# Reshaping an antibody against a DUF1311 protein

The surface this antibody covered was a loop with exposed aromatic side chains, running into a helix rich in glutamate, with a stretch nearer the N-terminus along one edge. It belongs to a DUF1311 domain-containing protein from Pseudomonadaceae.

Target sequence: MKHTITVLALTLLALPAFADNYATCLLEKMPELQNEPAAYAAAQVCVTKYPDRMNAIVQGSGRSFWSYESGAECALEKSASTQSRTAAYQIRVACNRLYDKPRDLIDEFMPVSVEQSER

Starting antibody Fv: VH: EVQLQQSGAEVVRSGASVKLSCTASGFTITDFDIHWVKQRPEKGLEWIGWIQIGVLTNYVPKFQGKATMTADTSSNTAYLQLSSLTSEDTAVYYCNASSDKTEQLYDYWGQGTLVTVSA VL: DIVMTQSQKFMSTSVGDRVSITCKASQNVRTRLAWYQQKPGQSPKLMIYSATTRYTGVPDRFTGSGSGTDFTLTISNMQSEDLADYFCQQHRLMRMTFGAGTKLELK

Structure prediction before any mutation:
């Protein structure tokens, strides 16, 4: 028989229902939390639902014309009403992942430290 | 010719659900962010949320749980489902498609769908 | 939420006039402000974004100005097709909010 042409690119266009991600889960559950136990429980719910955490999220993927201009703008709004340090931290990390520009847009700012492989 | 065609007017009972559609022609919805806007006389325009197809959904908090945004890429159609309808849900609902992936902002609106919630 | 206030609900005008529609934000929105036009029975139409940038196809007679909390849409040489409702909308925060609108009418 002849060659089989793989149409992998065409199957990506037939995605099922669109799902949220770990960052959007955090930004839904963390605002307004008033204590650390609640923040830890909310974080655990989000980790269980999205076990790959930030690794499954493209840096800056929330950015568009109508979005926040930066992670800082997102965090300023989303953390205004929480009394939990953990919630505020998780909001900041999620906001930065979704709304800060990708690394290649900050190349001119990047100092001499080019590689960060520890930890 | 670029168009967003929305489904026809709906009359639905209080407590029921309704699913509105928004079909694009002249462009591919996966290249755009799809927004939904509610308009009531005397109350003006309210942003419900937006969907970045295959990436994330983002709801204004008062619509979390009330509204569900999905899309079907094979039919080039976005959907808004409204659940547990009350008289406060009687409104015109618009879909909007916007993109700034090129140098230029694109911003397209559907014609709107009237939803009337009866007792 | 950021409340967007358009103090004049109606404005009477004539063809050829210069019309200025104002919008005040309850908080600093920098330049993240848009203006929409809506005619009866039609959907909103984006006119100005980022406070001063005209959307594609919008005539030069439409000018947006302001920053922070005070914004103005100016229509120079008003035309009959410009009779509509005009809404401001902030897009600094994801909870985007609209003004209540200003309706231009012939005097």
């Amino acid at each position: 028989m002849k060659h089989t042409i793989t149409v992998l690119a065409l199957t990506l266009l037939a995605l099922p229902a669109f799902a949220d991600n770990y960052a959007t889960c955090l930004l839904e559950k963390m605002p307004e939390l008033q204590n650390e136990p609640a923040a830890y429980a909310a974080a655990q719910v989000c980790v269980t639902k999205y076990p790959d955490r930030m690794n499954a999220i493209v840096q800056g993927s929330g950015r568009s014309f109508w979005s926040y201009e930066s992670g800082a703008e997102c965090a300023l709004e989303k953390s205004a009403s929480t009394q939990s340090r953990t919630a505020a931290y998780q909001i900041r990390v999620a906001c930065n992942r979704l709304y800060d520009k990708p690394r290649d847009l900050i190349d001119e700012f990047m100092p001499v430290s080019v590689e960060q492989s520890e930890r | 010719e670029v168009q967003l065609q929305q489904s026809g007017a709906e009359v639905v009972r209080s407590g029921a659900s309704v699913k509105l559609s928004c079909t694009a022609s002249g462009f591919t919805i996966t290249d755009f962010d799809i927004h939904w806007v509610k308009q009531r006389p005397e109350k003006g325009l309210e942003w419900i949320g937006w969907i970045q197809i295959g990436v994330l959904t983002n709801y204004v908090p008062k619509f979390q749980g009330k509204a569900t945004m999905t899309a079907d890429t094979s039919s080039n159609t976005a959907y808004l489902q409204l659940s547990s309808l009350t008289s406060e849900d009687t409104a015109v609902y618009y879909c909007n498609a916007s993109s700034d992936k090129t140098e230029q902002l694109y911003d397209y609106w559907g014609q709107g769908t009237l939803v009337t919630v009866s007792a | 939420d950021i409340v967007m206030t358009q103090s004049q609900k109606f404005m009477s005008t004539s063809v050829g006039d210069r019309v200025s529609i104002t919008c005040k934000a309850s908080q600093n929105v920098r330049t993240r402000l848009a203006w929409y036009q809506q005619k009866p029975g039609q959907s909103p139409k984006l006119m100005i974004y980022s406070a001063t940038t005209r959307y594609t196809g919008v005539p030069d007679r439409f000018t947006g100005s302001g920053s922070g909390t005070d914004f103005t849409l100016t229509i120079s040489n008003m035309q009959s097709e410009d009779l509509a409702d005009y809404f401001c909308q902030q897009h600094r925060l994801m909870r985007m909010t609209f003004g209540a609108g200003t309706k231009l009418e012939l005097k």

All structures and binding effects here were computed estimates that only experiments could confirm. Numbering runs sequentially along each chain. Antibody residues are marked VH or VL, and unmarked ones are the target's.

In the starting model, both chains gathered around Phe65 and Trp66. VH also reached Asp20 and the segment from Ser61 to Ser64, while VL arginines paired with Glu69, Glu73 and Glu77. A script chose the mutations, and each candidate was compared with the baseline, the best design up to that point.

## Valine in place of VH Leu105

Valine in place of VH Leu105, in CDR-H3, made a far poorer predicted binder. The leucine had rested against Phe65, and without it the model found no reliable arrangement for the complex. Valine is also hydrophobic but shorter, so it may have failed to reach the ring.

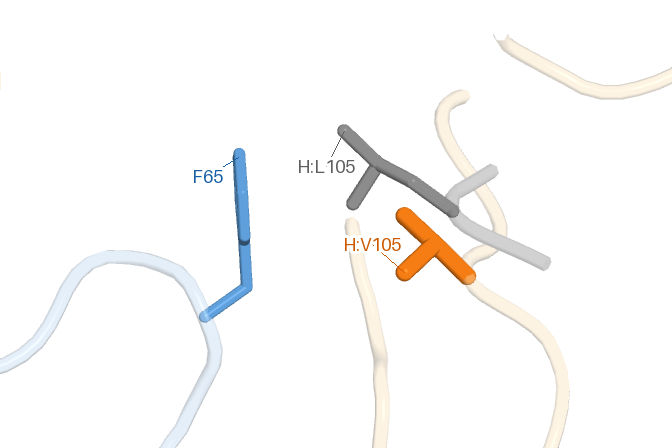
Valine in place of VH Leu105 near Phe65, with the old side chain gray, the new one orange and target residues blue. Only one of the repeated predictions is pictured each time, with dashes for its possible hydrogen bonds; the text goes by what most predictions agree on, which may be fewer bonds.

## Tryptophan in place of VL Leu93

Tryptophan in place of VL Leu93, in CDR-L3, was favored by the calculation. Leucine had lain against Glu77 alone, whereas the indole also covered Tyr68 and Glu73. A broad ring plausibly suited this patch of aromatic surface and glutamate methylene groups. VH Trp50 also gained contact with Trp66, and this candidate became the baseline.

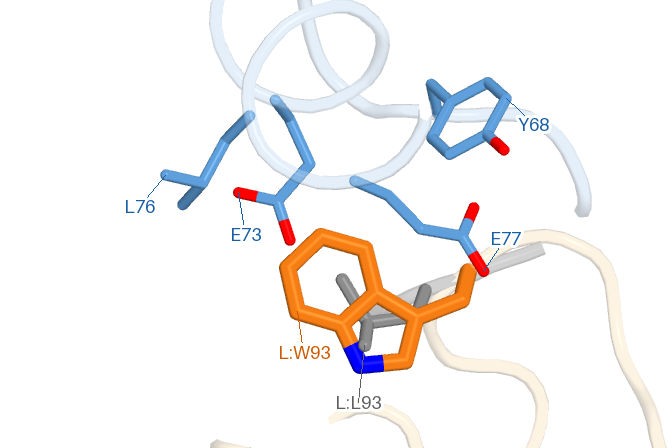
Tryptophan in place of VL Leu93, with Tyr68, Glu73, Leu76 and Glu77.

## Glycine in place of VH Val55

With glycine in place of VH Val55, in CDR-H2, the antibody was much less likely to bind, by the model. Valine had touched Ser61 and hydrogen-bonded through its backbone to Asn21, but glycine only grazed Phe18. The pose shifted, and VH Thr57 lost a hydrogen bond to Asp20. Glycine's flexibility may have unsettled the loop.

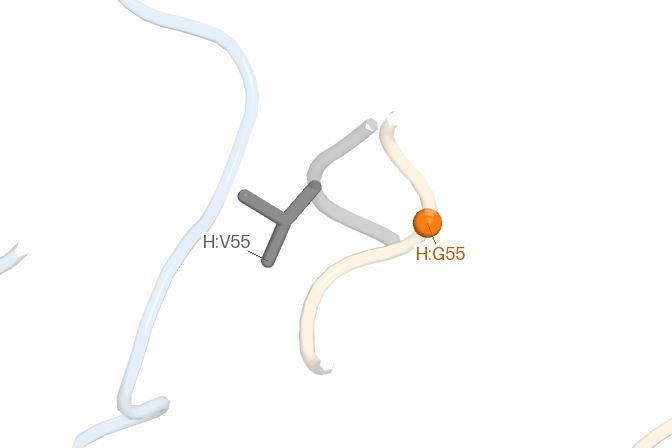
Glycine in place of VH Val55, with the old binder laid onto the new pose and no target residue near enough to draw.

## Glycine in place of VH Asp33, phenylalanine in place of VL Arg95

Glycine in place of VH Asp33 (CDR-H1), with phenylalanine in place of VL Arg95 (CDR-L3), was strongly disfavored by the calculation. Glycine gave up the aspartate's hydrogen bond to Ser64. The arginine had only brushed Glu77 in this baseline, and phenylalanine found no lasting partner. Both mutations removed a charge facing polar target residues, and either could have been responsible.

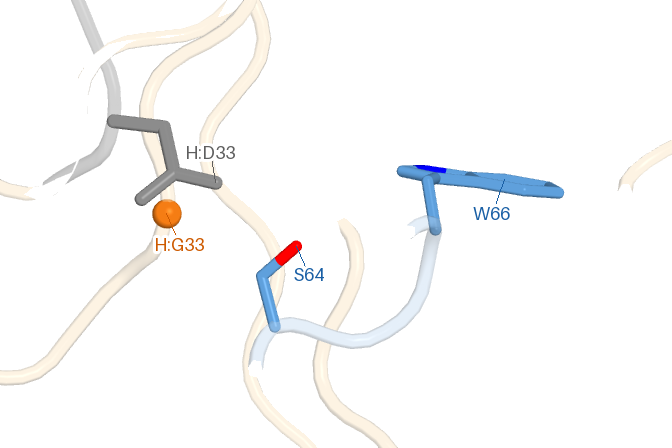
Glycine in place of VH Asp33, with Ser64 and Trp66.

## Isoleucine in place of VL Met94

A poorer predicted binder resulted from isoleucine in place of VL Met94, in CDR-L3. Methionine had spanned Ser67, Tyr68 and Tyr99. Isoleucine gained a backbone hydrogen bond to Glu77 but lost Tyr99, suggesting that a long, flexible side chain fitted here better than a branched one.

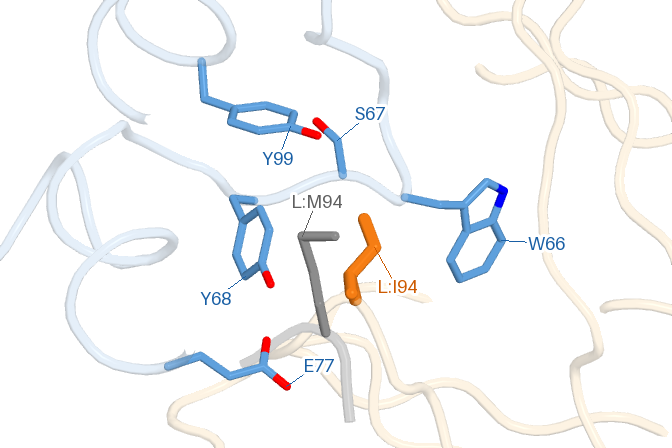
Isoleucine in place of VL Met94, with Trp66, Ser67, Tyr68, Glu77 and Tyr99.

## Leucine in place of VH Ser98

Leucine in place of VH Ser98, in CDR-H3, gave a better predicted binder. Serine had both touched and hydrogen-bonded to Trp66, while leucine offered only nonpolar contact. VH Asp100 also lost its hydrogen bond to the Phe65 backbone. Covering the indole with a larger hydrophobic group apparently outweighed these losses, and the mutation joined the baseline.

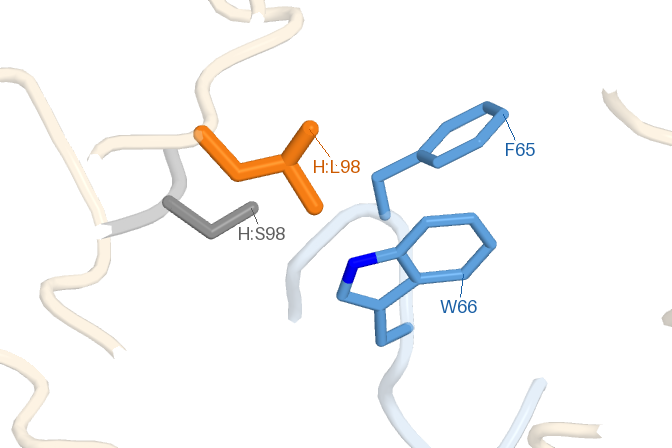
Leucine in place of VH Ser98, with Phe65 and Trp66.

## Tryptophan in place of VH Gln52

Tryptophan in place of VH Gln52, in CDR-H2, left the antibody far less likely to bind, by the model. Glutamine had hydrogen-bonded to the backbone of Ser61 and Gly62, and the mutant had no dependable pose. A bulky ring probably could not reproduce the amide's close fit.

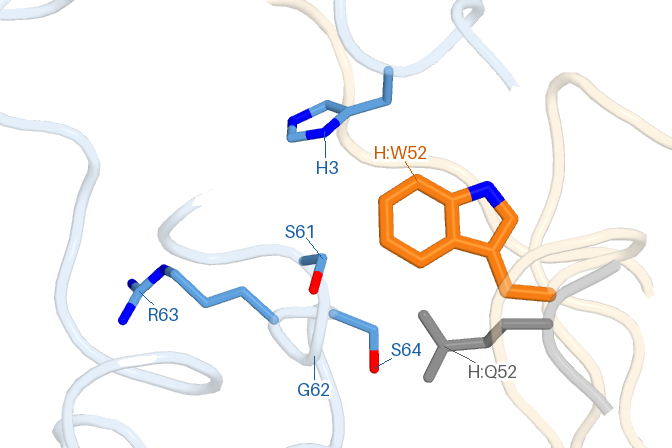
Tryptophan in place of VH Gln52, with the target segment from Ser61 to Ser64.

## Leucine in place of VH Gln52, serine in place of VH Thr57

The calculation disfavored leucine in place of VH Gln52 combined with serine in place of VH Thr57, both in CDR-H2. Leucine touched Gly62 but could not make glutamine's hydrogen bonds. Serine kept the backbone bond to Asp20, yet lost threonine's side-chain bond and packing there. Either loss of polar anchoring may have mattered.

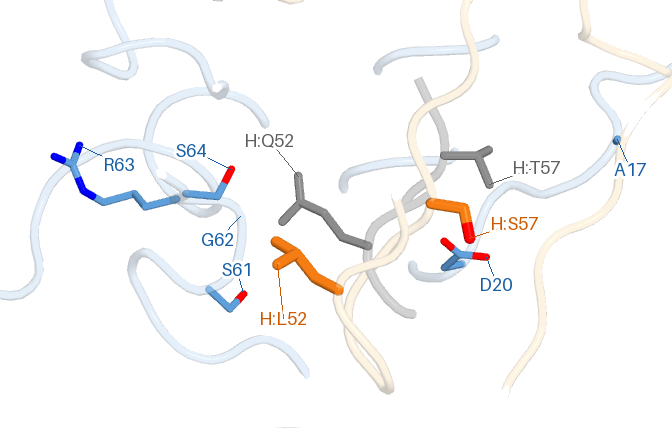
Leucine in place of VH Gln52 and serine in place of VH Thr57, with Ala17, Asp20 and Ser61 through Ser64.

## Tyrosine in place of VH Asp33

Tyrosine in place of VH Asp33, in CDR-H1, produced a much poorer predicted binder. The hydrogen bond to Ser64 gave way to contact with Phe18, and the pose moved, separating VH Trp50 from Trp66 and Ser67. Like the earlier glycine, tyrosine lacked the compact carboxylate that seemed to suit Ser64.

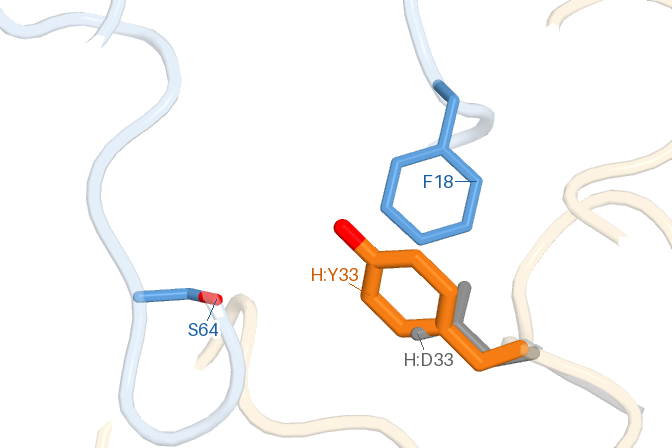
Tyrosine in place of VH Asp33, with Phe18 and Ser64, the old binder laid onto the new pose.

## Arginine in place of VL Tyr49

Arginine in place of VL Tyr49, a framework residue, made the antibody less likely to bind, by the model. Both side chains lay against Phe65, so the contacts did not explain the drop. A flexible, charged group may simply have been a worse neighbor for that ring.

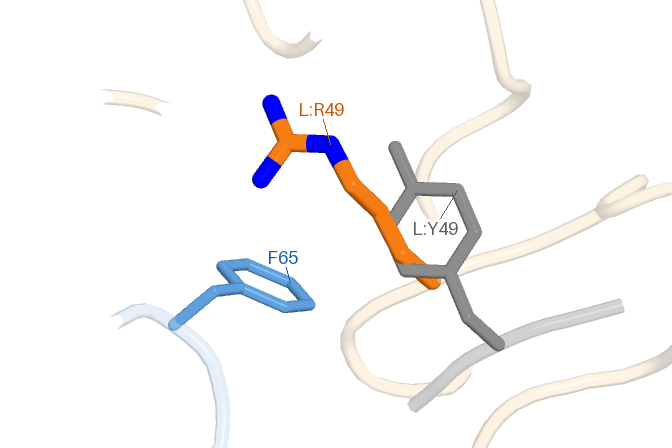
Arginine in place of VL Tyr49, with Phe65.

## Lysine in place of VL Arg95, proline in place of VL Met96

Lysine in place of VL Arg95, together with proline in place of VL Met96, yielded a better predicted binder. In CDR-L3, lysine preserved the salt bridge to Glu77 and proline the contact with Trp66. VH Leu98 now reached Phe65, while VH Trp50 left Ser67. Proline may have stiffened the loop, but neither mutation was tested alone. Both entered the baseline.

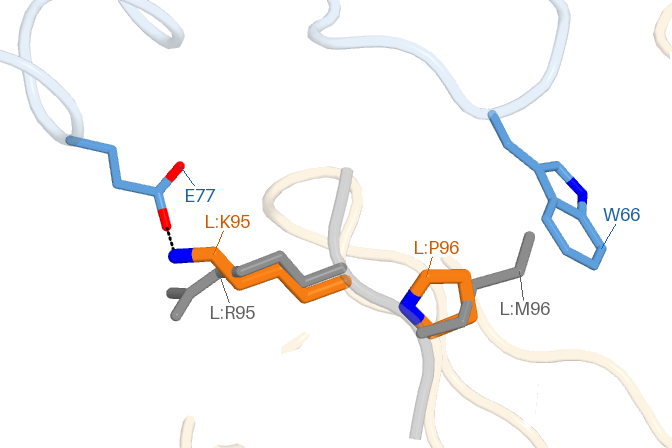
Lysine in place of VL Arg95 and proline in place of VL Met96, with Trp66 and Glu77.

## Asparagine in place of VH Gln52, leucine in place of VL Pro96

The calculation heavily disfavored asparagine in place of VH Gln52 (CDR-H2) paired with leucine in place of VL Pro96 (CDR-L3). Glutamine had bonded to Ser61, Gly62 and Ser64, but asparagine, perhaps too short, made no stable contact. Leucine still met Trp66, although VH Trp47 and VH Trp50 no longer did. Either mutation could have contributed.

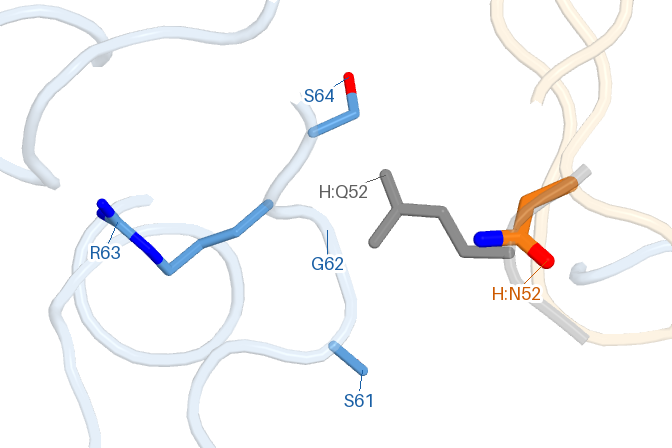
Asparagine in place of VH Gln52, with Ser61 through Ser64.

## Phenylalanine in place of VH Tyr59, isoleucine in place of VL Met94

With phenylalanine in place of VH Tyr59 (CDR-H2) and isoleucine in place of VL Met94 (CDR-L3), the candidate was a far poorer predicted binder. Phenylalanine reached Phe18, where tyrosine had made no consistent contact. Isoleucine again missed Tyr99, and the salt bridge from VL Lys95 to Glu77 disappeared. Its earlier result made isoleucine a likely contributor.

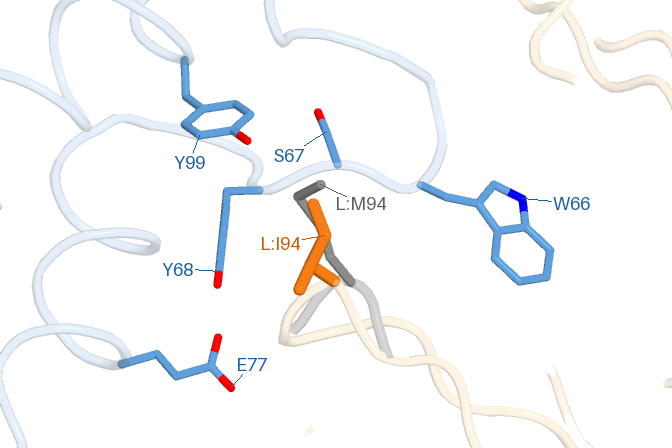
Isoleucine in place of VL Met94, with Trp66, Ser67, Tyr68, Glu77 and Tyr99.

## Tyrosine in place of VL Arg32, tryptophan in place of VL Gln89

Tyrosine in place of VL Arg32 (CDR-L1) plus tryptophan in place of VL Gln89 (CDR-L3) made binding much less likely, by the model. Arginine had formed a salt bridge with Glu69 and bonded to the backbone of Trp66 and Ser67. Tyrosine instead hydrogen-bonded to Glu69 and Glu73. Tryptophan kept glutamine's contact with Trp66, but the pose shifted, pulling VH Trp47 and VL Pro96 off that residue. Lost charge and added bulk were both plausible causes.

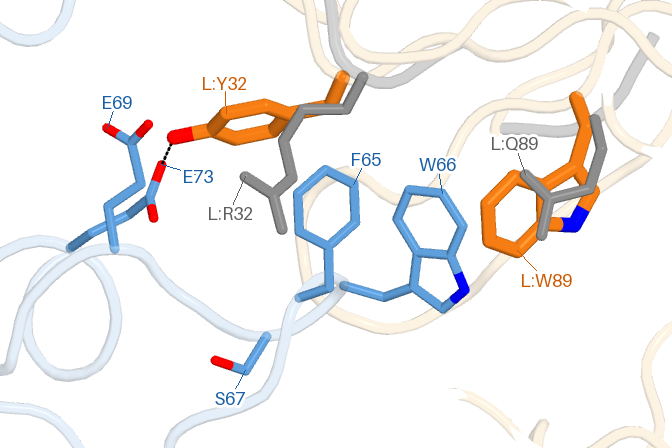
Tyrosine in place of VL Arg32 and tryptophan in place of VL Gln89, with Phe65, Trp66, Ser67, Glu69 and Glu73.

## Lysine in place of VL Arg92

Lysine in place of VL Arg92, in CDR-L3, was disfavored by the calculation. Arginine had only skimmed Glu73, and lysine held no regular contact despite carrying the same charge. VL Pro96 also lost touch with Trp66, hinting at an indirect effect on the loop.

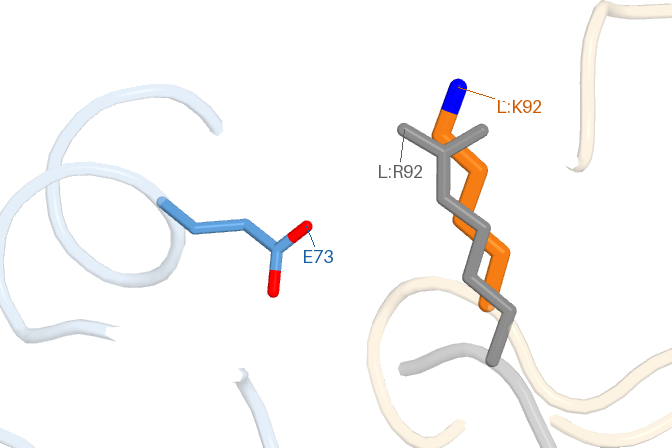
Lysine in place of VL Arg92, with Glu73.

## Tyrosine in place of VH Asp33, arginine in place of VH Leu105

A much poorer predicted binder came from tyrosine in place of VH Asp33 (CDR-H1) with arginine in place of VH Leu105 (CDR-H3). The original residues had engaged Ser64 and Phe65, respectively, and the model could not place the mutant with confidence. Tyrosine had already fared badly alone, so the effect of a charge beside Phe65 remained unclear.

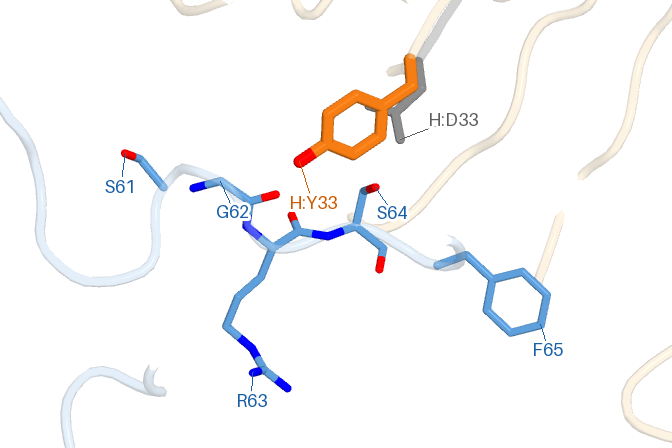
Tyrosine in place of VH Asp33, with Ser61 through Phe65, the variant laid onto the earlier design's pose.

## Valine in place of VH Leu56, tyrosine in place of VL Trp93

Valine in place of VH Leu56 (CDR-H2), alongside tyrosine in place of VL Trp93 (CDR-L3), was strongly disfavored by the calculation. Valine still touched Thr24, and tyrosine still covered Tyr68, Glu73 and Glu77. The unchanged partners offered no explanation, though both smaller side chains may have buried less surface.

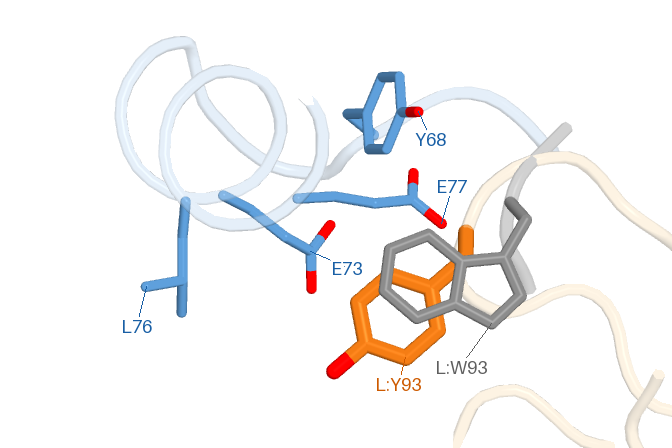
Tyrosine in place of VL Trp93, with Tyr68, Glu73, Leu76 and Glu77.

## What the target wanted from a binder

The best design carried leucine in place of VH Ser98, tryptophan in place of VL Leu93, lysine in place of VL Arg95 and proline in place of VL Met96. It was a far better predicted binder than the starting antibody, with a confidently modelled interface.

Final antibody Fv: VH: EVQLQQSGAEVVRSGASVKLSCTASGFTITDFDIHWVKQRPEKGLEWIGWIQIGVLTNYVPKFQGKATMTADTSSNTAYLQLSSLTSEDTAVYYCNALSDKTEQLYDYWGQGTLVTVSA VL: DIVMTQSQKFMSTSVGDRVSITCKASQNVRTRLAWYQQKPGQSPKLMIYSATTRYTGVPDRFTGSGSGTDFTLTISNMQSEDLADYFCQQHRWMKPTFGAGTKLELK

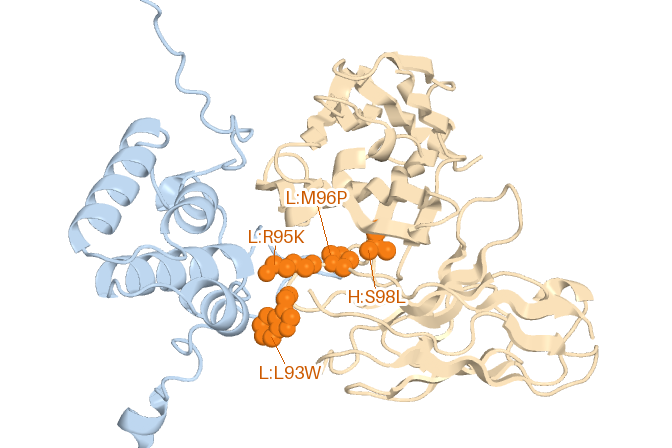
The whole final complex, with the target pale blue, the binder pale orange and side chains that differ from the start as orange spheres.

The predictions favored a largely hydrophobic enclosure for Phe65 and Trp66, with leucines at VH 98 and VH 105, tyrosine at VL 49, and VL Pro96 and the VH tryptophans nearby. Around Tyr68, they preferred a broad tryptophan at VL 93 and a flexible methionine at VL 94 that could also reach Tyr99.

The polar margins appeared to need closely matched partners: VH Asp33 for Ser64, VH Gln52 for the Ser61 and Gly62 backbone, and VH Thr57 for Asp20, with VH Val55 supporting that loop. The favored design met the glutamates with positive charge from VL Arg30, VL Arg32 and VL Lys95, and retained VL Arg92, though several of these preferences rested on paired mutations or went untested.

The calculations argued against shortening the hydrophobic side chains that met the target's rings, putting glycine at VH 55, bringing charge up to Phe65, or replacing the polar anchors at VH 33 and VH 52 with bulky aromatics.